Scientist: An arginine stands out on a loop of this target, just past a strand. The protein is a Roadblock/LAMTOR2 domain-containing protein from Ferroglobus, and the binder is a nanobody, with both chains numbered sequentially.

Target: MRSKIAGILEPIAEDEAIAGVVLYRIDGTLIYSKLKRDPKLVLALHNLEEQIKSMLYYIFTRNLKDSVIETADFRFDLRPISKTLVLGIIYYPSHYHKLDVDIKTIINNLRSYLF

Starting nanobody: EVQLVESGGGLVQPGGSLRLSCAASGRTDSLQIMAWFRQAPGQEREFVAGIVILQGTTLYADSVRGRFTNSRDNSKNTLYLQMNSLRAEDTAVYYCAADATFVLDEPSDPSEYEYWGQGTLVTVSS

Predicted starting complex, target first:
């Protein structure tokens, strides 16, 4: 039986334009992750670990709405969905025009389930 | 496709130690969680320990906390379970499991894992 969080986020994670989806608690704890099969992506996340932690800190302390880290291969969008949870959506920049999923609706569904 | 192969099971006396290995091969780049489960005769599969691939965080069932150590070789796709202070109730077939999706609140549910090894028998007996 799959988690409800995973069921809600799966359409984002499966979209052709999306390399991966992560959900962080504001303290840096990973709540959910699903990545495409891409060794560059795992390496990129490892290399950006400290920057992601810093962004979560500033999202909390500065009440940031959206935060973005873009590398040559990936665009990392960090979006607060509550005071304690931040959704990370990882795009392939070259596939951005192929985005088919309604991310806003899925985020609203996730909020409705969690809160 | 991911294949998981366990090894290292055997017979050991109470208080002894044993180290299990799980070799992962195939398309392992998307794995987010690897875990050990065990199944004693007549029982459901029980979560033992897990490792969250992206953060290296280990998760333990209360029954093994402090006695078992879960670890992963960064240069290989190999998961290890070091089992110390073994007890008769640790007797079971131990299974390696993995999945491309991680959710923090669900690592103990066997239905959340797509990939499974064949199992390796651990017997703790005098």
């Amino acid at each position: 039986m799959r988690s409800k969080i995973a069921g809600i986020l799966e359409p984002i994670a499966e979209d052709e334009a999306i390399a991966g989806v992560v959900l962080y608690r504001i303290d840096g704890t990973l709540i959910y992750s699903k990545l495409k099969r891409d060794p560059k992506l795992v390496l990129a996340l490892h290399n950006l670990e400290e920057q992601i932690k810093s962004m979560l800190y500033y999202i909390f302390t500065r009440n940031l709405k959206d935060s973005v880290i873009e590398t040559a291969d990936f665009r990392f969008d960090l979006r607060p969905i509550s005071k304690t949870l931040v959704l990370g959506i990882i795009y392939y920049p070259s596939h951005y025009h192929k985005l088919d999923v309604d991310i806003k609706t899925i985020i609203n569904n996730l909020r409705s389930y969690l809160f | 496709e991911v294949q998981l192969v366990e090894s290292g099971g055997g017979l050991v006396q109470p208080g002894g130690s044993l180290r299990l290995s799980c070799a992962a091969s195939g398309r392992t780049d998307s794995l987010q969680i690897m875990a050990w489960f065990r199944q004693a005769p007549g029982q459901e599969r029980e979560f033992v320990a897990g490792i969250v691939i992206l953060q290296g965080t280990t998760l333990y069932a209360d029954s093994v906390r402090g006695r078992f150590t879960n670890s992963r070789d960064n240069s290989k796709n190999t998961l290890y379970l070091q089992m110390n202070s073994l007890r008769a109730e640790d007797t079971a077939v131990y299974y390696c499991a993995a999945d491309a999706t991680f959710v923090l609140d669900e690592p103990s549910d066997p239905s959340e894992y797509e990939y499974w090894g064949q199992g390796t028998l651990v017997t703790v007996s005098s």

Colleague: That is the target's R37, beside the nanobody's CDR1. CDR3 pairs with the target strand at I31 and S33, while CDR2 meets the target's L30, L35 and L45. All structures and outcomes here are predictions, with no experimental check.

Scientist: What does R27N+A100S+T101P+S111E do to the starting nanobody?

Colleague: Predicted affinity decreases. In CDR3, proline 101 loses threonine's hydrogen bond to the target's K34 and its contact with Y32. Binder S100 picks up a bond to K34, and N27 removes a positive charge beside the target's R37, but apparently neither compensates.

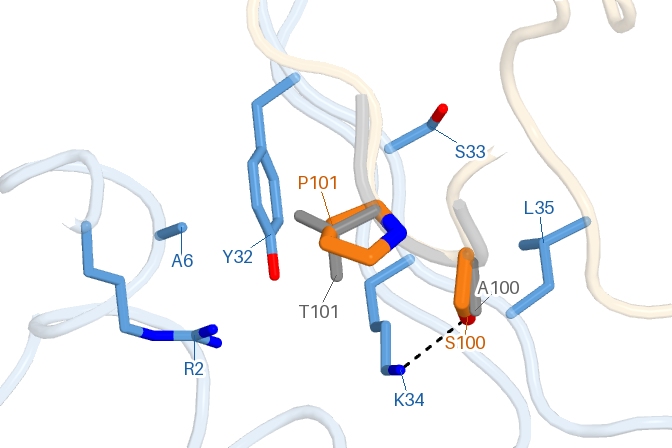
T101P and A100S near target Y32 and K34, with old side chains gray, new ones orange and target residues blue. Dashes in these pictures mark polar contacts in a single prediction; the description keeps to bonds found in a majority of the models.

Scientist: And V52I+T101A?

Colleague: This variant is expected to hurt. CDR2 position 52 only grazes the target's L30 either way. Alanine 101, like proline, gives up the target's Y32 and the hydrogen bond to K34, which suggests that threonine's hydroxyl and methyl are both useful.

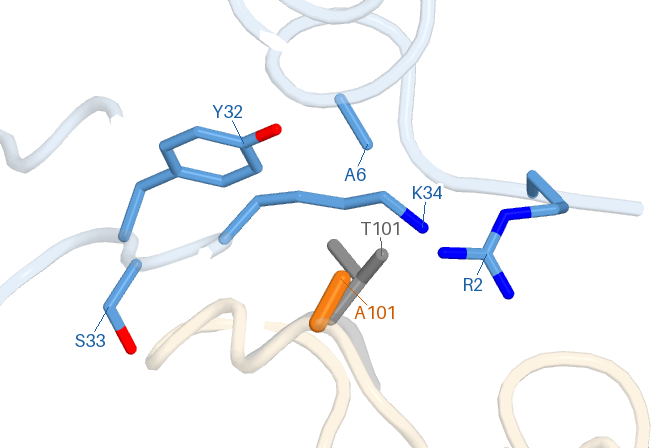
T101A beside target Y32 and K34.

Scientist: How about L54W+A100T+L104F+S111L?

Colleague: Predicted affinity decreases sharply, and the nanobody can't be placed reliably. In the parent, CDR2's L54 nestles among the target's L30, L35 and L45. Tryptophan may be too large there, though any of these mutations could contribute.

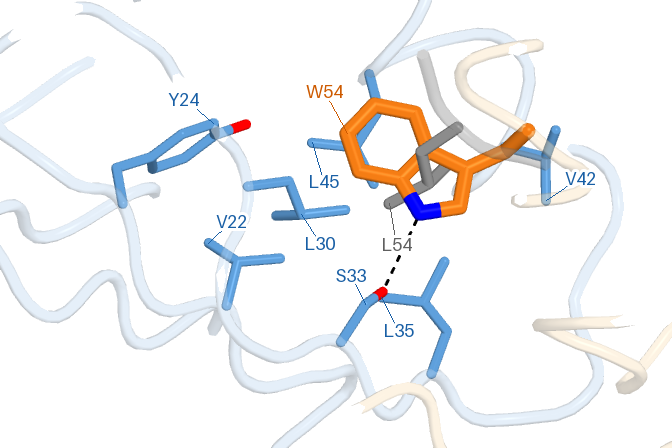
L54W among target L30, L35 and L45.

Scientist: What about S30G+E112D?

Colleague: That is expected to help, so it becomes the parent. CDR1's G30 largely withdraws from the target's R37, and CDR3's shorter D112 drops glutamate's backbone hydrogen bonds to target R2 and S3. Meanwhile R37 gains a salt bridge from binder E1 and a hydrogen bond from binder Y115. Removing serine may give it room.

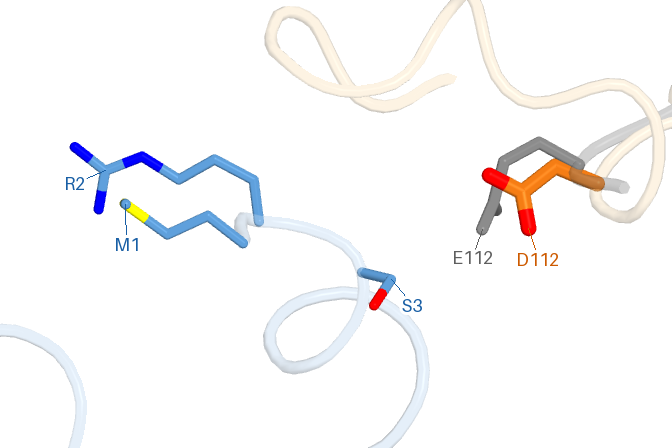
E112D near target M1, R2 and S3.

Scientist: What happens on adding A100E+L104A?

Colleague: Predicted affinity increases, and both mutations carry forward. Alanine 100 hardly reaches the target, whereas glutamate forms a salt bridge with its R37, a plausible source of the gain. Binder A104 still touches the target's I31 and keeps their backbone hydrogen bond, which needs no large side chain.

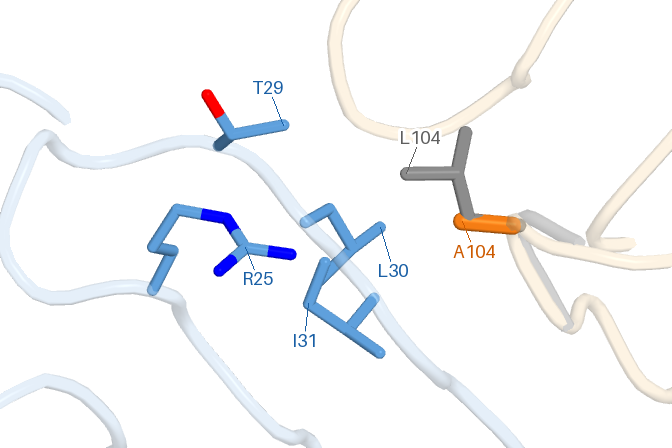
L104A beside target L30 and I31.

Scientist: And G30Y+V52M?

Colleague: Expect it to hurt badly. Tyrosine 30 leans on the target's R37, but binder R27 and D29 lose that residue, and binder L54 loses the target's L35. M52 remains marginal to the interface. I suspect the ring displaces neighbouring contacts.

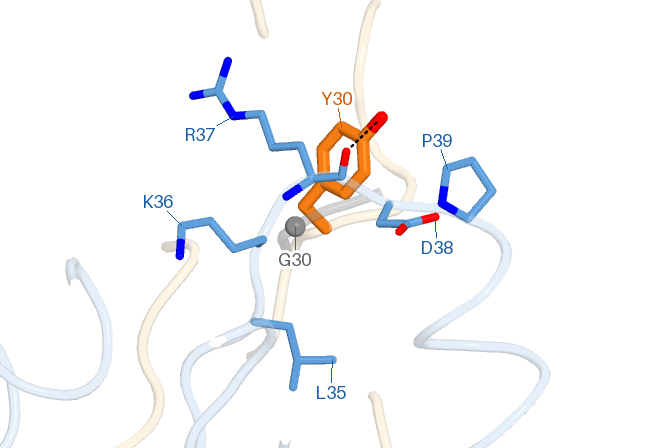
G30Y near target L35, R37 and P39.

Scientist: How does R27V+G30W+D99E+D112G fare?

Colleague: Predicted affinity decreases. Tryptophan 30 also rests on the target's R37, while binder V27 and D29 fall away from it and L54 again leaves target L35. In CDR3, E99 loses aspartate's salt bridge to the target's R2 despite keeping the charge, and G112 loses a hydrogen bond to R2's backbone. Either region could be responsible.

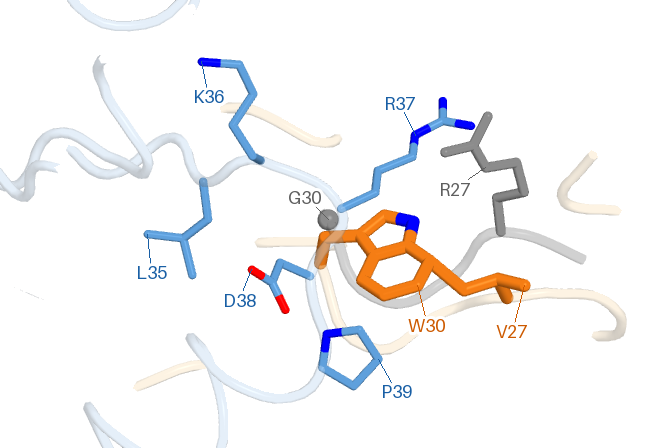
G30W and R27V around target R37 and P39.

Scientist: What of G30D+L54F+F102M+D109I?

Colleague: It is expected to hurt greatly, and no dependable binding arrangement emerges. The variant replaces L54 and F102, which both cover the target's L30 in the parent, and removes binder D109's hydrogen bond to the backbone of target M1. I can't separate those effects.

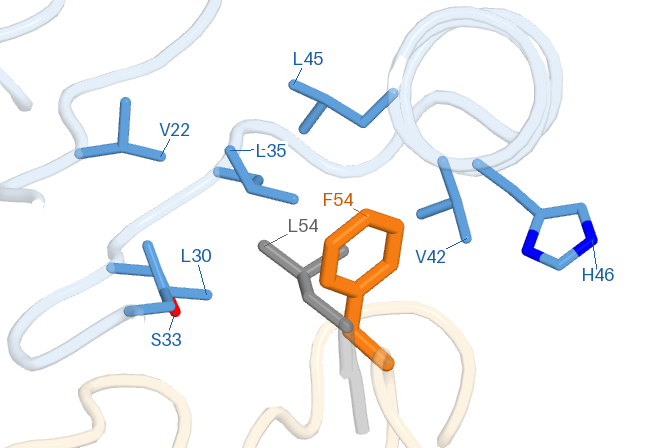
L54F near target L30, L35 and L45.

Scientist: And D99Y+F102L?

Colleague: There is a large decrease in predicted affinity. Leucine 102 keeps the backbone bond to the target's S33 and touches L30, I31 and Y32, so its contacts don't explain the drop. Tyrosine 99, however, forfeits the salt bridge to target R2. Binder D29 also loses target P39, and Y115 its bond to R37.

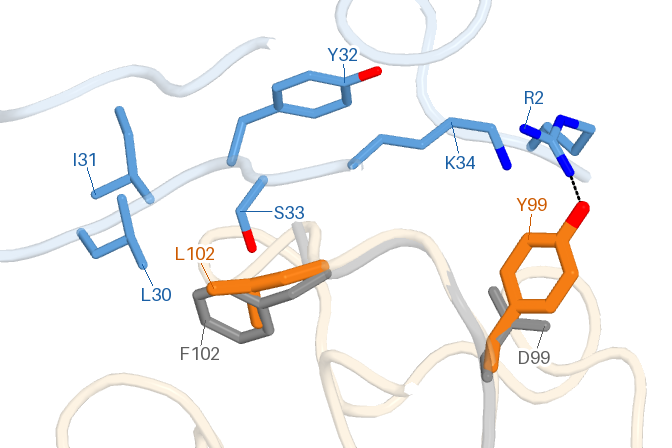
F102L and D99Y with target R2, L30, I31 and S33.

Scientist: What does F102S+A104I give?

Colleague: It is expected to hurt. Both CDR3 positions keep their backbone hydrogen bonds, but serine can't cover the target's L30 and I31 as phenylalanine does. Isoleucine 104 simply touches I31, as alanine does, and binder L54 slips off target L45. Strand pairing probably needs hydrophobic support.

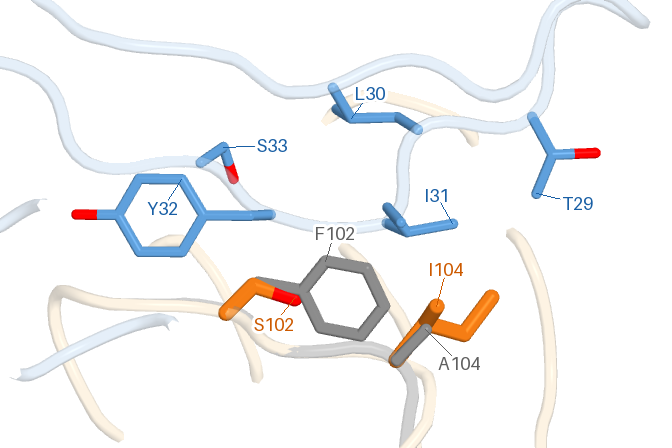
F102S and A104I along target L30, I31 and S33.

Scientist: How about D29N+G30D+L54I+F102Y?

Colleague: Predicted affinity decreases steeply. Aspartate 30 makes a salt bridge with the target's R37, but binder E100 and Y115 lose their bonds to it, so the acids may compete. Isoleucine 54 trades contact with target L45 for a backbone hydrogen bond to H46. Binder N29 and Y102 keep the old contacts.

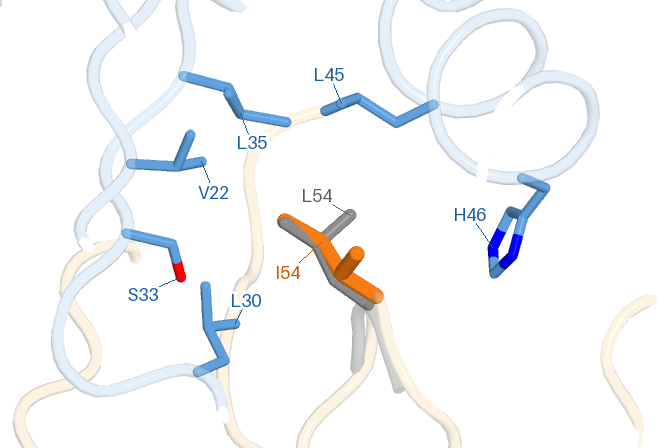
L54I near target L30, L35, L45 and H46.

Scientist: And G30D+D99Q?

Colleague: This pair is expected to hurt. Here aspartate 30 touches the target's R37 without a salt bridge. Neutral glutamine 99 gives up the salt bridge to target R2, so a charge pair is lost with none to replace it.

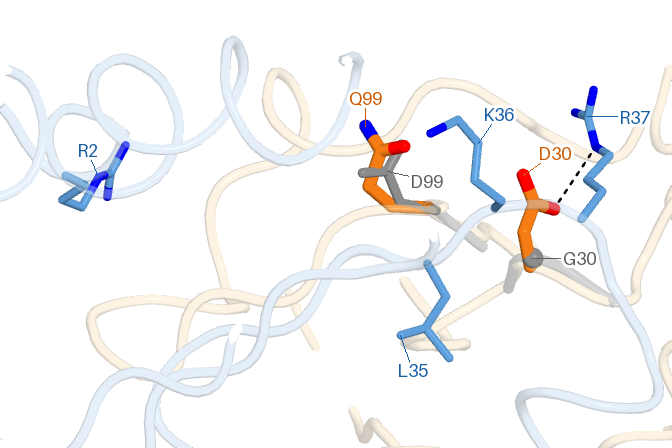
G30D and D99Q with target R2 and R37.

Scientist: What about R27W+D29F+P107Y+S111A?

Colleague: Predicted affinity increases, making this the new parent. Tryptophan 27 removes a positive charge from beside the target's R37, and phenylalanine 29 lies against target P39, a good nonpolar partner for a ring. Those may outweigh the lost hydrogen bonds from binder S111 to target M1 and from Y115 to R37. Binder Y107 makes no lasting contact, and no single mutation can be credited.

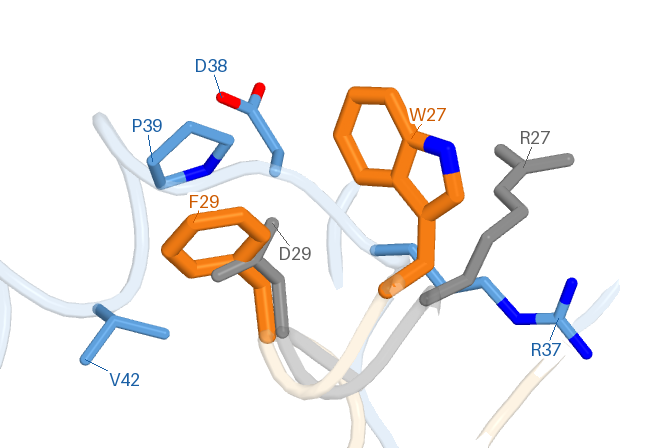
D29F and R27W near target R37 and P39.

Scientist: What does Q32T+E106Q do to that parent?

Colleague: It is expected to hurt considerably. In CDR1, threonine 32 still touches the target's S33 and L35 but loses glutamine's hydrogen bond to S33, probably through shorter reach. Binder Q106 sheds a negative charge near target R2, which could also matter, although it gains contact with S3.

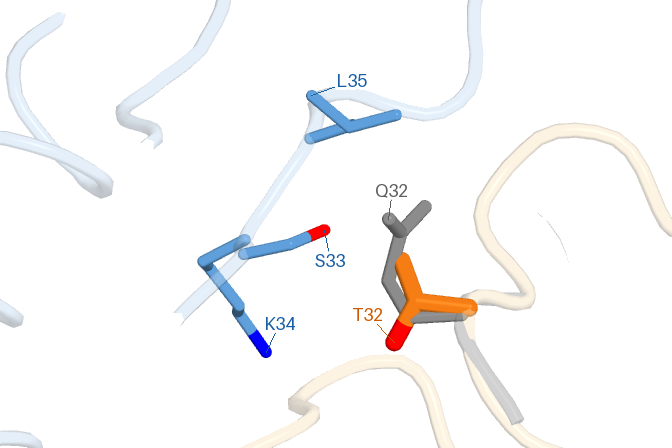
Q32T beside target S33 and L35.

Scientist: And D99N+F102I+A104N+Y115S?

Colleague: Predicted affinity decreases markedly. Isoleucine 102 and asparagine 104 keep their backbone bonds but stop covering the target's I31. CDR2 loosens too, with L54 leaving target L30 and L35, and Q55 losing its bond to L30. Binder positions 99 and 115 have little contact to lose in this parent, so the hydrophobic losses look likelier causes.

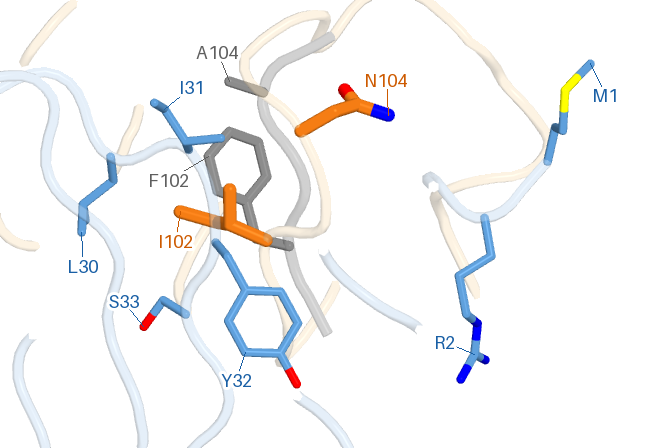
F102I and A104N along target L30, I31 and S33.

Scientist: How does G30Y+L54P fare?

Colleague: The variant is expected to hurt a great deal. Proline 54 reaches only the target's L30, abandoning L35 and L45. Tyrosine 30 again lies on target R37, and binder E100 no longer sits snugly against that arginine. Poor filling and crowding may both contribute.

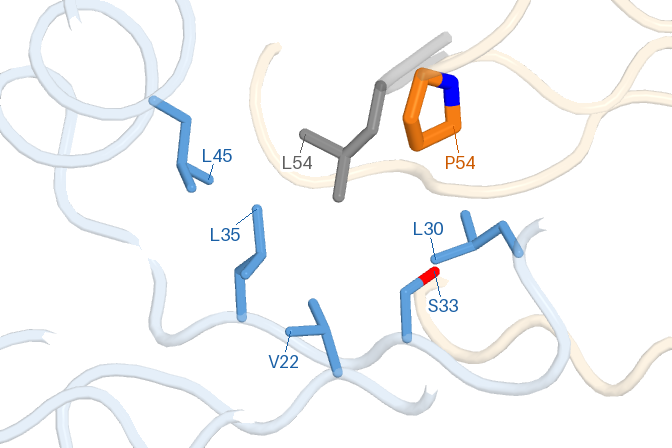
L54P near target L30, L35 and L45.

Scientist: And Q55M+F102S?

Colleague: Predicted affinity decreases strongly. Methionine 55 still touches the target's L30 but lacks the amide that bonds to the backbone of G28 and L30. Serine 102 again uncovers target L30 and I31. The drop exceeds that of F102S+A104I, hinting that Q55 matters, though the parents and accompanying mutations differ.

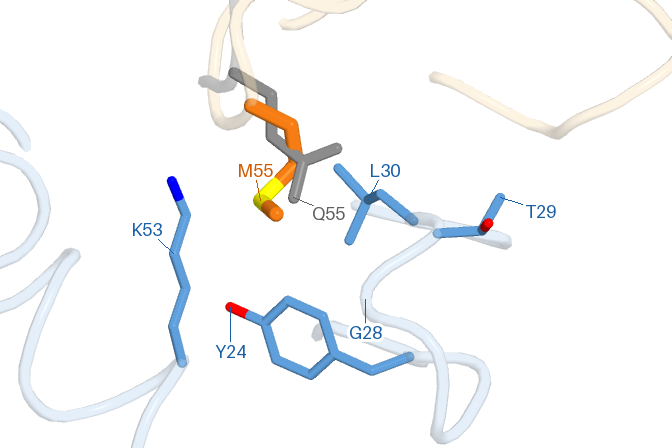
Q55M beside target G28, T29 and L30.

Scientist: Which design comes out best overall?

Colleague: The one carrying R27W+D29F+S30G+A100E+L104A+P107Y+S111A+E112D. Its predicted affinity is far above the start's, and its interface is modelled with confidence.

Final nanobody: EVQLVESGGGLVQPGGSLRLSCAASGWTFGLQIMAWFRQAPGQEREFVAGIVILQGTTLYADSVRGRFTNSRDNSKNTLYLQMNSLRAEDTAVYYCAADETFVADEYSDPADYEYWGQGTLVTVSS

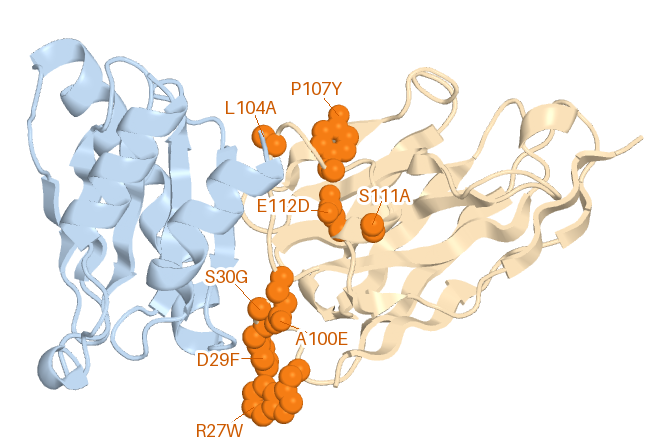
The final complex, with the target pale blue, the binder pale orange and side chains that differ from the start as orange spheres.

Scientist: So what does this target want from a binder?

Colleague: The predictions favor CDR3 backbone pairing from F102 to the target's S33 and from A104 to its I31, with the phenylalanine covering L30 and I31. Alanine suffices at binder position 104. Binder L54 fits the target's L30, L35 and L45, and every variant replacing it fares far worse. Hydrogen-bonding side chains are favored at binder T101, Q32 and Q55, facing target K34, S33 and the backbone of G28 and L30, respectively.

At the edges, they favor acids facing the target's arginines: E100 with R37, and D112, which in the final design forms a salt bridge with R2. Binder D99 is worth keeping, as is glycine at 30 and a ring at 29 against target P39. Avoid bulk or an extra acid at binder position 30, a positive charge beside target R37, and swaps that strip those hydrogen bonds or uncover the hydrophobic patch. Because the mutations come in groups, each preference for a single position remains an inference.